Tuning a minibinder against a bacterial phosphohistidine phosphatase

The target is a phosphohistidine phosphatase from an Opitutae bacterium, or possibly one domain of it. The site is made mostly of loops, with contributions from helices and a strand, and it mixes charged, polar and nonpolar side chains. The binder is a helical miniprotein of 78 residues.

Target sequence: MKTLFLIRHAKSSWDDSTLDDHERPLNQRGKANAPIMAKRLQKLGIKPDMLFSSTAQRAASTAQVFAEHLDFLQPKISYDPDLYLASAGMLQDMINKIEHSLNIVLIFGHNPGLTLLVSQVWGLPINNIPTCGIVSLKFGSSTWEEASSQLPSGATFDFPKNSSSPISFSEKN

Starting binder: MILSPESRQEVMNLIEAVARIPDEVSKEIAIKKLKGQLKNKYGLPKKIIARIGRALRKNKLGAALEHLFDVEEEAEDE

Predicted complex (target, then binder):
Amino acid sequence: MKTLFLIRHAKSSWDDSTLDDHERPLNQRGKANAPIMAKRLQKLGIKPDMLFSSTAQRAASTAQVFAEHLDFLQPKISYDPDLYLASAGMLQDMINKIEHSLNIVLIFGHNPGLTLLVSQVWGLPINNIPTCGIVSLKFGSSTWEEASSQLPSGATFDFPKNSSSPISFSEKN
Amino acid sequence: MILSPESRQEVMNLIEAVARIPDEVSKEIAIKKLKGQLKNKYGLPKKIIARIGRALRKNKLGAALEHLFDVEEEAEDE
């Protein structure tokens, strides 16, 4: 079984107009929401095998907050510049290449790629993943190559403004 | 919801077409036309339109597309 968490970076700042997009830091709301959402994931009792993050400052900062709350060693976070503003197709290709020994994986990335991957490739009724939104996906396959090309057996969606349990999606009969 | 998935795809296609314009003068004209369309046809928030325009002037297609997915969050914050 493979479990994937797709996490959009927390909200970033526009306060410093001299920064390149890649370097924009989290704003105050993003700094508040990232630990909140990390704690929701922590309560699931998961032990991630790997965190992959875009190199963008907003994604890296979000990944570091999640790593702290999930007891994942921060130096082991895998930063990949190809995750920076990756398309849905690029994300699918990268997921296909994840080492098959890794069973629980978090990816910190960006829209549009994250939203389009879950909505267009996996057919989930998710119109937009807001900042620090979390889509979890379970695949019955034993390899990431199979998982990347199949529909998930189960999925959930959570986000900072959600005041209830994560939204669950089940297979339709 | 300010932007339907269908309209969002239309806007993404427009942004991509502008990004492919190689001539800087022609690209600037197309950016200005695009910004008018985003305001008048699609009703996007002024901040989002400005960010898309700046990203296109810097040849940052990915950033321009990402800003499009911030429309509802920016409207709620106003």

Every structure and outcome here is a computer prediction, with nothing measured. Each mutant is built on the running best and compared with it.

What happens to predicted affinity when Glu73Thr/Asp77Glu is introduced into the binder? In its tail, Glu73 hydrogen-bonds to the target's Thr131, while Asp77 forms salt bridges with the target's Lys11 and Arg29. Predicted affinity falls sharply. Thr73 merely rests against Lys11, and Glu77 pairs with Lys11 alone. Losing Thr131 and Arg29 probably hurts, though the blame cannot be divided between the substitutions.

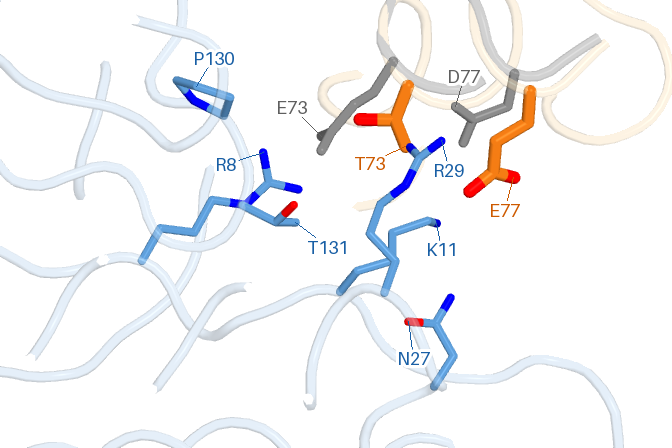
Glu73Thr/Asp77Glu near the target's Lys11, Arg29 and Thr131, with old side chains gray, new ones orange and target residues blue. Throughout, dashed lines are the polar contacts of just the one model drawn; the text counts only contacts that most of the models share.

What does Arg8Tyr do to the binder's affinity? Its Arg8, on helix 1, hydrogen-bonds to the backbone of the target's Asn127. The substitution raises predicted affinity and is carried forward. Tyr8 lies against the target's Asn127 and Asn128, hydrogen-bonding to the latter, and the binder's Phe69 and Glu72 now reach Asn128 too. A ring tipped with a hydroxyl seems well suited to these amides, offering both a flat surface and a polar partner.

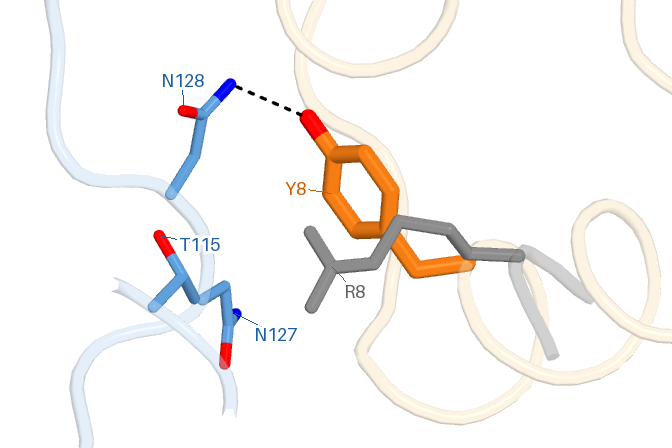
Arg8Tyr beside the target's Asn127 and Asn128.

Is Glu72Ala, which trims that tail residue resting on Asn128, an improvement over the running best? No, it is a predicted step backward. Alanine only grazes Asn128, and the binder's Tyr8 and Phe69 lose their hydrogen bonds to it. The longer side chain may hold this cluster together.

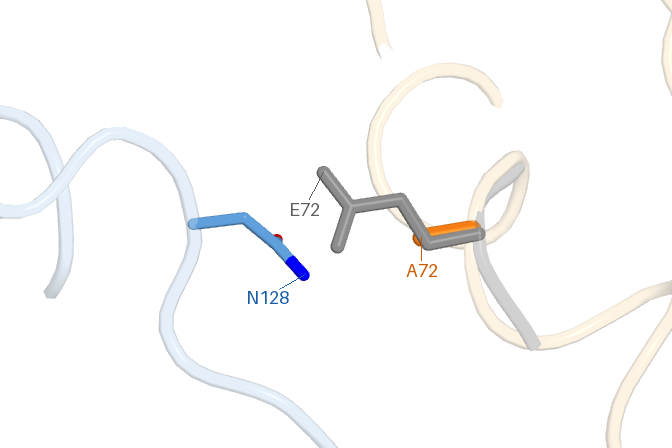
Glu72Ala next to the target's Asn128.

What happens to affinity with Glu73Asp? The binder's Glu73 currently pairs with the target's Lys11, touches Pro130 and hydrogen-bonds to Thr131. Predicted affinity holds steady, and glutamate stays. Asp73 preserves the Thr131 bonds and finds salt bridges with the target's Arg8 and Arg29, although the binder's Glu76 loses its bridge to Lys161. Either length of acid apparently serves here.

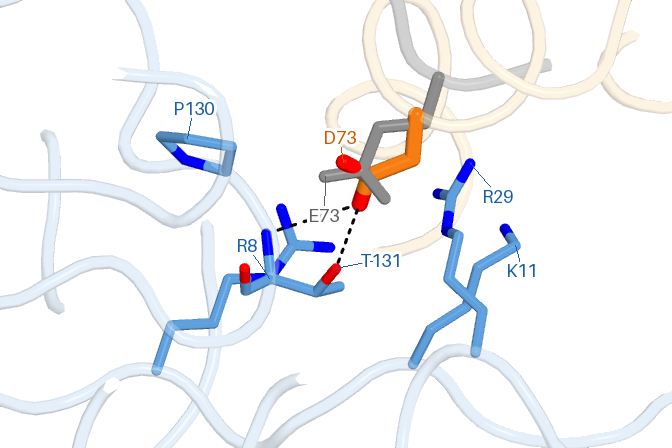
Glu73Asp among the target's Arg8, Lys11, Arg29 and Thr131.

What does Glu76Leu do to affinity? This tail glutamate lies against the target's Lys161 and forms a salt bridge with it. The change raises modelled affinity and joins the running best. Leu76 nestles against the target's Arg29 and Lys161, whose long carbon stems can accommodate a nonpolar neighbor. The binder's acids also rearrange: Asp70 gains Lys11, Glu73 trades Lys11 for Arg29, and Asp77 hydrogen-bonds to Asn27. Together these changes may outweigh the lost bridge.

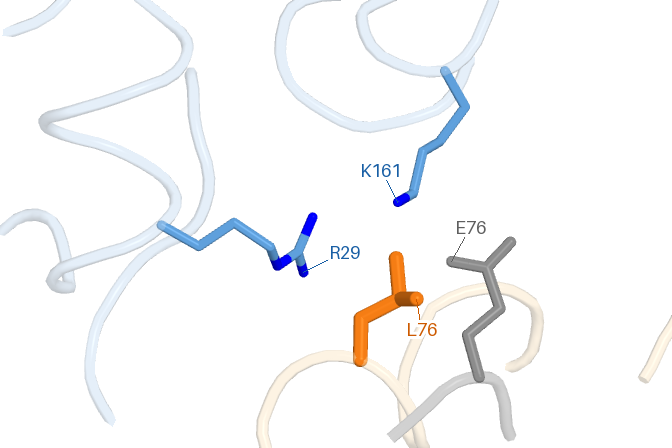
Glu76Leu by the target's Arg29 and Lys161, with the old binder superimposed on the new pose.

Does Arg51Pro/Glu66Ser improve on the running best? The binder's Arg51, on helix 3, leans on the target's Trp14. Its Glu66, on helix 4, hydrogen-bonds to the target's His9 and His110, pairs with Arg58 and touches Leu85 and Asn111, despite the like charge of Asp21 nearby. No, the prediction is a long step backward. Pro51 makes no lasting contact, and Ser66 manages only a hydrogen bond to the Asn111 backbone. Proline may also disturb the helix, so either substitution could be responsible.

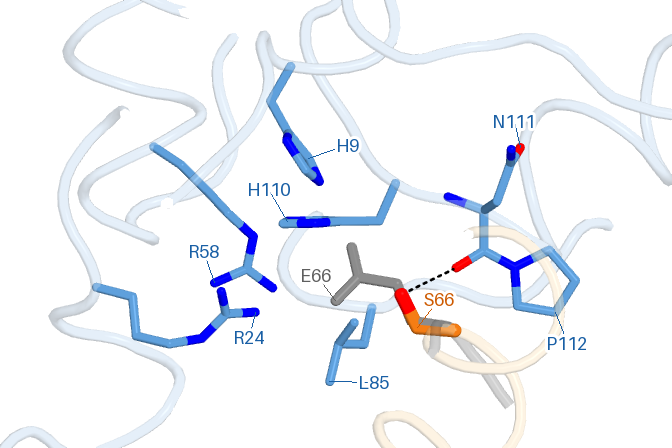
Glu66Ser near the target's His9, Arg58, His110 and Asn111.

What happens when Glu66Gln alone is introduced, putting a neutral amide among those histidines and Arg58? Predicted affinity falls. Gln66 hydrogen-bonds to the target's Asp21 and Arg58, but the histidine bonds and the salt bridge are gone. Since the shape hardly changes, this pocket probably wants the negative charge, as one might expect of a protein that handles phosphate.

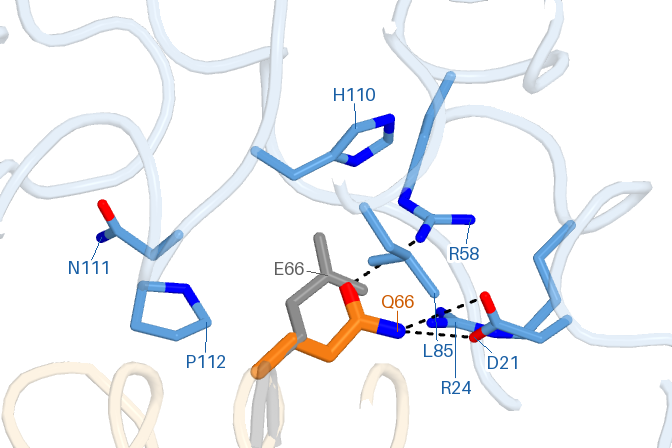
Glu66Gln with the target's Asp21, Arg58 and His110.

What does the reversal Tyr8Arg do, given that the binder's tyrosine engages Asn127 and Asn128? It lowers predicted affinity. Arginine returns to the Asn127 backbone and leaves Asn128, while the binder's Pro5 and Met12 slip off the target's Asn127 and Leu116, respectively. Tyrosine appears to seat helix 1 better.

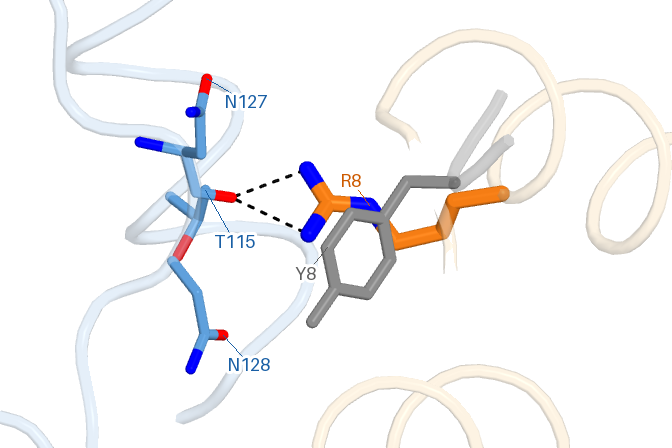
Tyr8Arg beside the target's Asn127 and Asn128.

Is Arg51Pro/Glu73Trp an improvement? The binder's Arg51 rests on Trp14, and its Glu73 now links the target's Arg8, Arg29 and Thr131. No, it is predicted to be far worse, and there is no reliable bound structure to inspect. A proline in a helix and a bulky ring in place of an acid are both plausible causes.

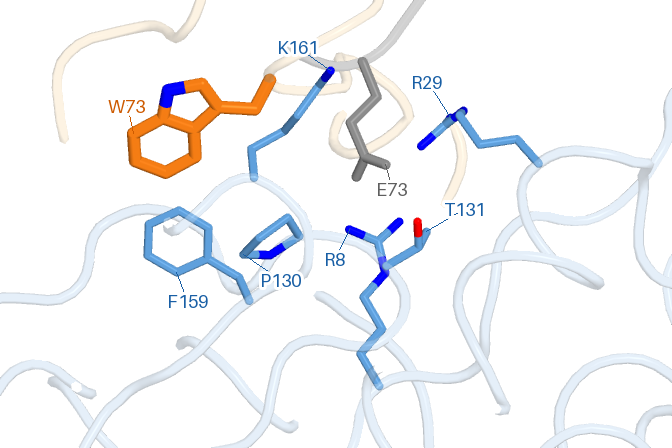
Glu73Trp near the target's Arg8, Arg29 and Thr131, with the mutant superimposed on the earlier pose.

What happens to affinity with Arg54Met, at a helix 3 position that has no consistent contact with the target? Computed affinity holds steady, and arginine stays. Methionine finds no partner either, which likely explains the indifference.

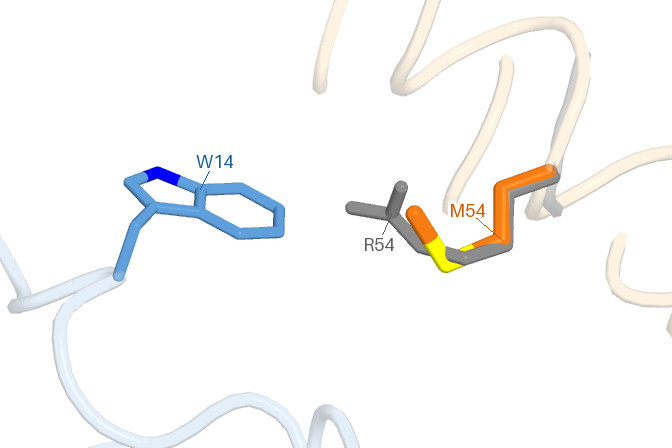
Arg54Met shown with the target's Trp14.

What does Glu66Asn do to affinity? It replaces the binder's acid in the His9, His110 and Arg58 pocket with a shorter amide. It lowers the predicted affinity. Asn66 touches the target's Leu85 and bonds to the Asn111 backbone but misses the histidines and Arg58. The binder's Tyr8 and Phe69 also lose their hydrogen bonds to Asn128. As with glutamine, the missing charge is a likely cause.

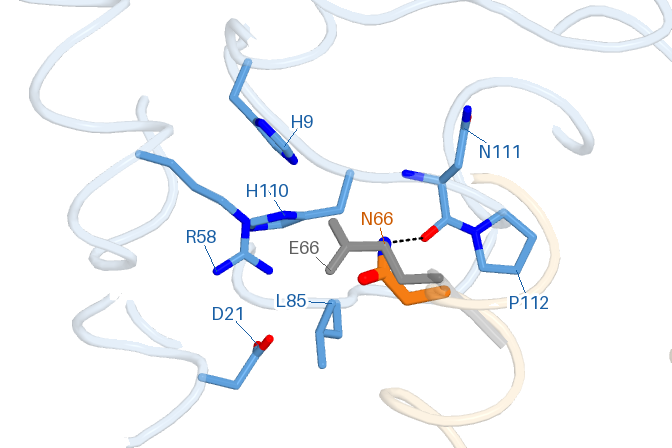
Glu66Asn among the target's His9, Arg58, Leu85, His110 and Asn111.

Does Arg51Phe, which changes the binder side chain lying on Trp14, improve on the running best? No, it is a modelled step backward. Phenylalanine still lies on Trp14, so the contacts do not explain the drop.

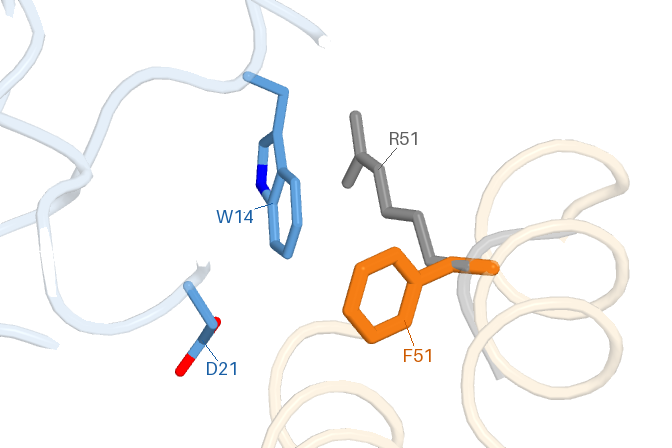
Arg51Phe against the target's Trp14.

What happens when Glu66Met/Phe69Arg is introduced? The binder's Glu66 occupies the histidine pocket. Its Phe69 covers the target's Asn111, Pro112, Thr115 and Asn128, with backbone hydrogen bonds to the target's Arg8 and Asn128. Predicted affinity plunges, and no trustworthy pose emerges. Removing the acid while putting a charge where a ring sat could undermine helix 4's grip, but the effects cannot be separated.

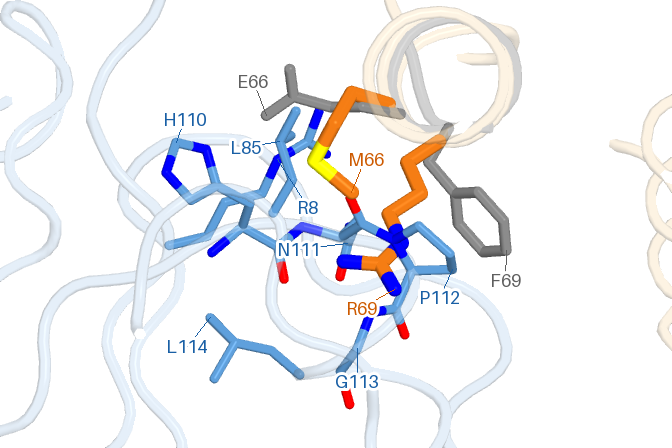
Glu66Met/Phe69Arg near the target's His110, Asn111 and Pro112, with the mutant superimposed on the earlier pose.

What does Ala55Leu/Lys60Glu do to affinity? Neither the binder's Ala55, on helix 3, nor its Lys60, in the following loop, has a steady hold on the target. The pair raises predicted affinity and is kept. Leu55 reaches the target's Trp14, the binder's Ala63 settles against Asp21, and Glu60 has no regular partner. Extra nonpolar cover for the tryptophan is an appealing explanation, though neither substitution is tested alone.

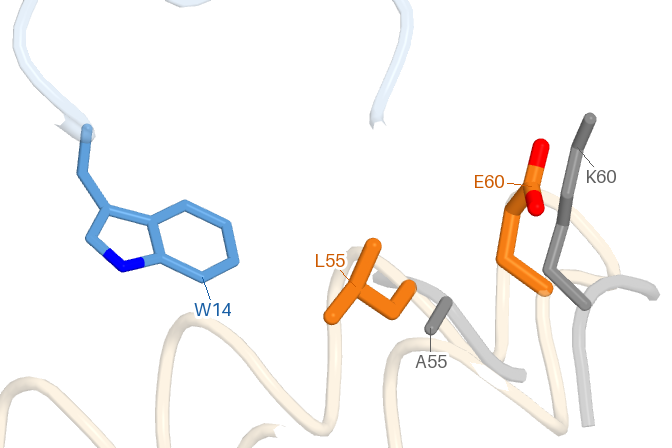
Ala55Leu/Lys60Glu shown with the target's Trp14.

Is Phe69Trp, which enlarges the binder's ring over Asn111, Pro112, Thr115 and Asn128, an improvement? No, it is predicted to be on par, and phenylalanine stays. Tryptophan makes the same contacts, while the binder's Tyr8 packs less on Asn128 and its Met12 leaves Leu116. The extra bulk seems to fit without adding anything.

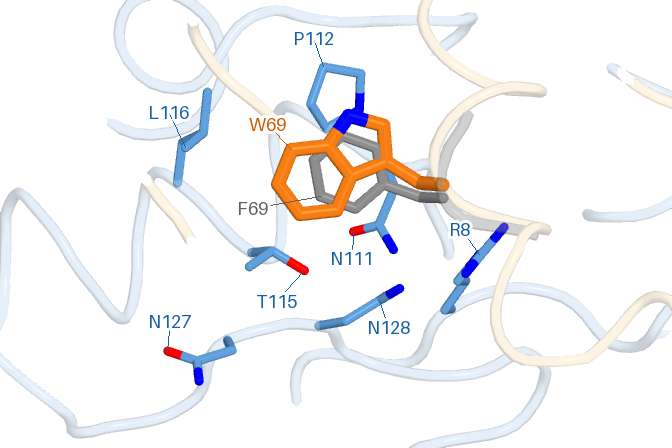
Phe69Trp over the target's Asn111, Pro112, Thr115 and Asn128.

The best design overall carries Arg8Tyr/Ala55Leu/Lys60Glu/Glu76Leu. It is predicted to bind far better than the starting binder, with a confidently modelled interface.

Final binder: MILSPESYQEVMNLIEAVARIPDEVSKEIAIKKLKGQLKNKYGLPKKIIARIGRLLRKNELGAALEHLFDVEEEALDE

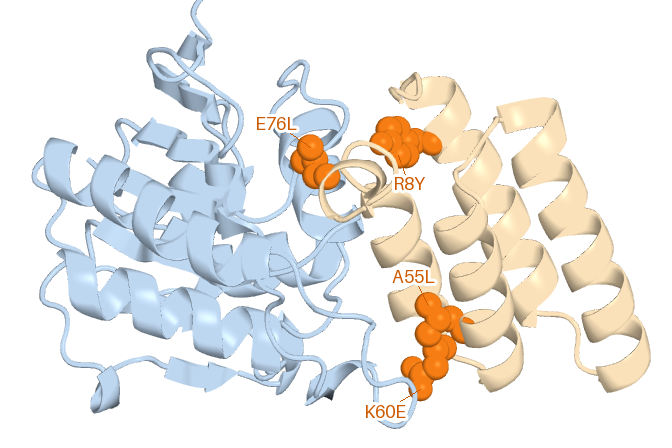
The final complex, with the target pale blue, the binder pale orange and side chains that differ from the start as orange spheres.

The predictions favor a binder with acids in the right places: glutamate at position 66 for the target's His9, His110 and Arg58, and glutamate or aspartate at 73 for Thr131 and the neighboring arginines. The binder's Asp70 and Asp77 add further salt bridges on this basic surface. Around the target's Asn128, the preference is for tyrosine at binder position 8, glutamate over alanine at 72, and phenylalanine or tryptophan at 69, which also covers Pro112. Leucine at 76 suits the stem of the target's Arg29. The target's Trp14 is best served by keeping Arg51, probably helped by Leu55, which is only seen together with Glu60.

The changes predicted to be worth avoiding are neutral amides at binder position 66, arginine at 8, alanine at 72 and phenylalanine at 51. Proline at 51, arginine at 69 and non-acidic residues at 73 are also suspect, although they appear only in double mutants.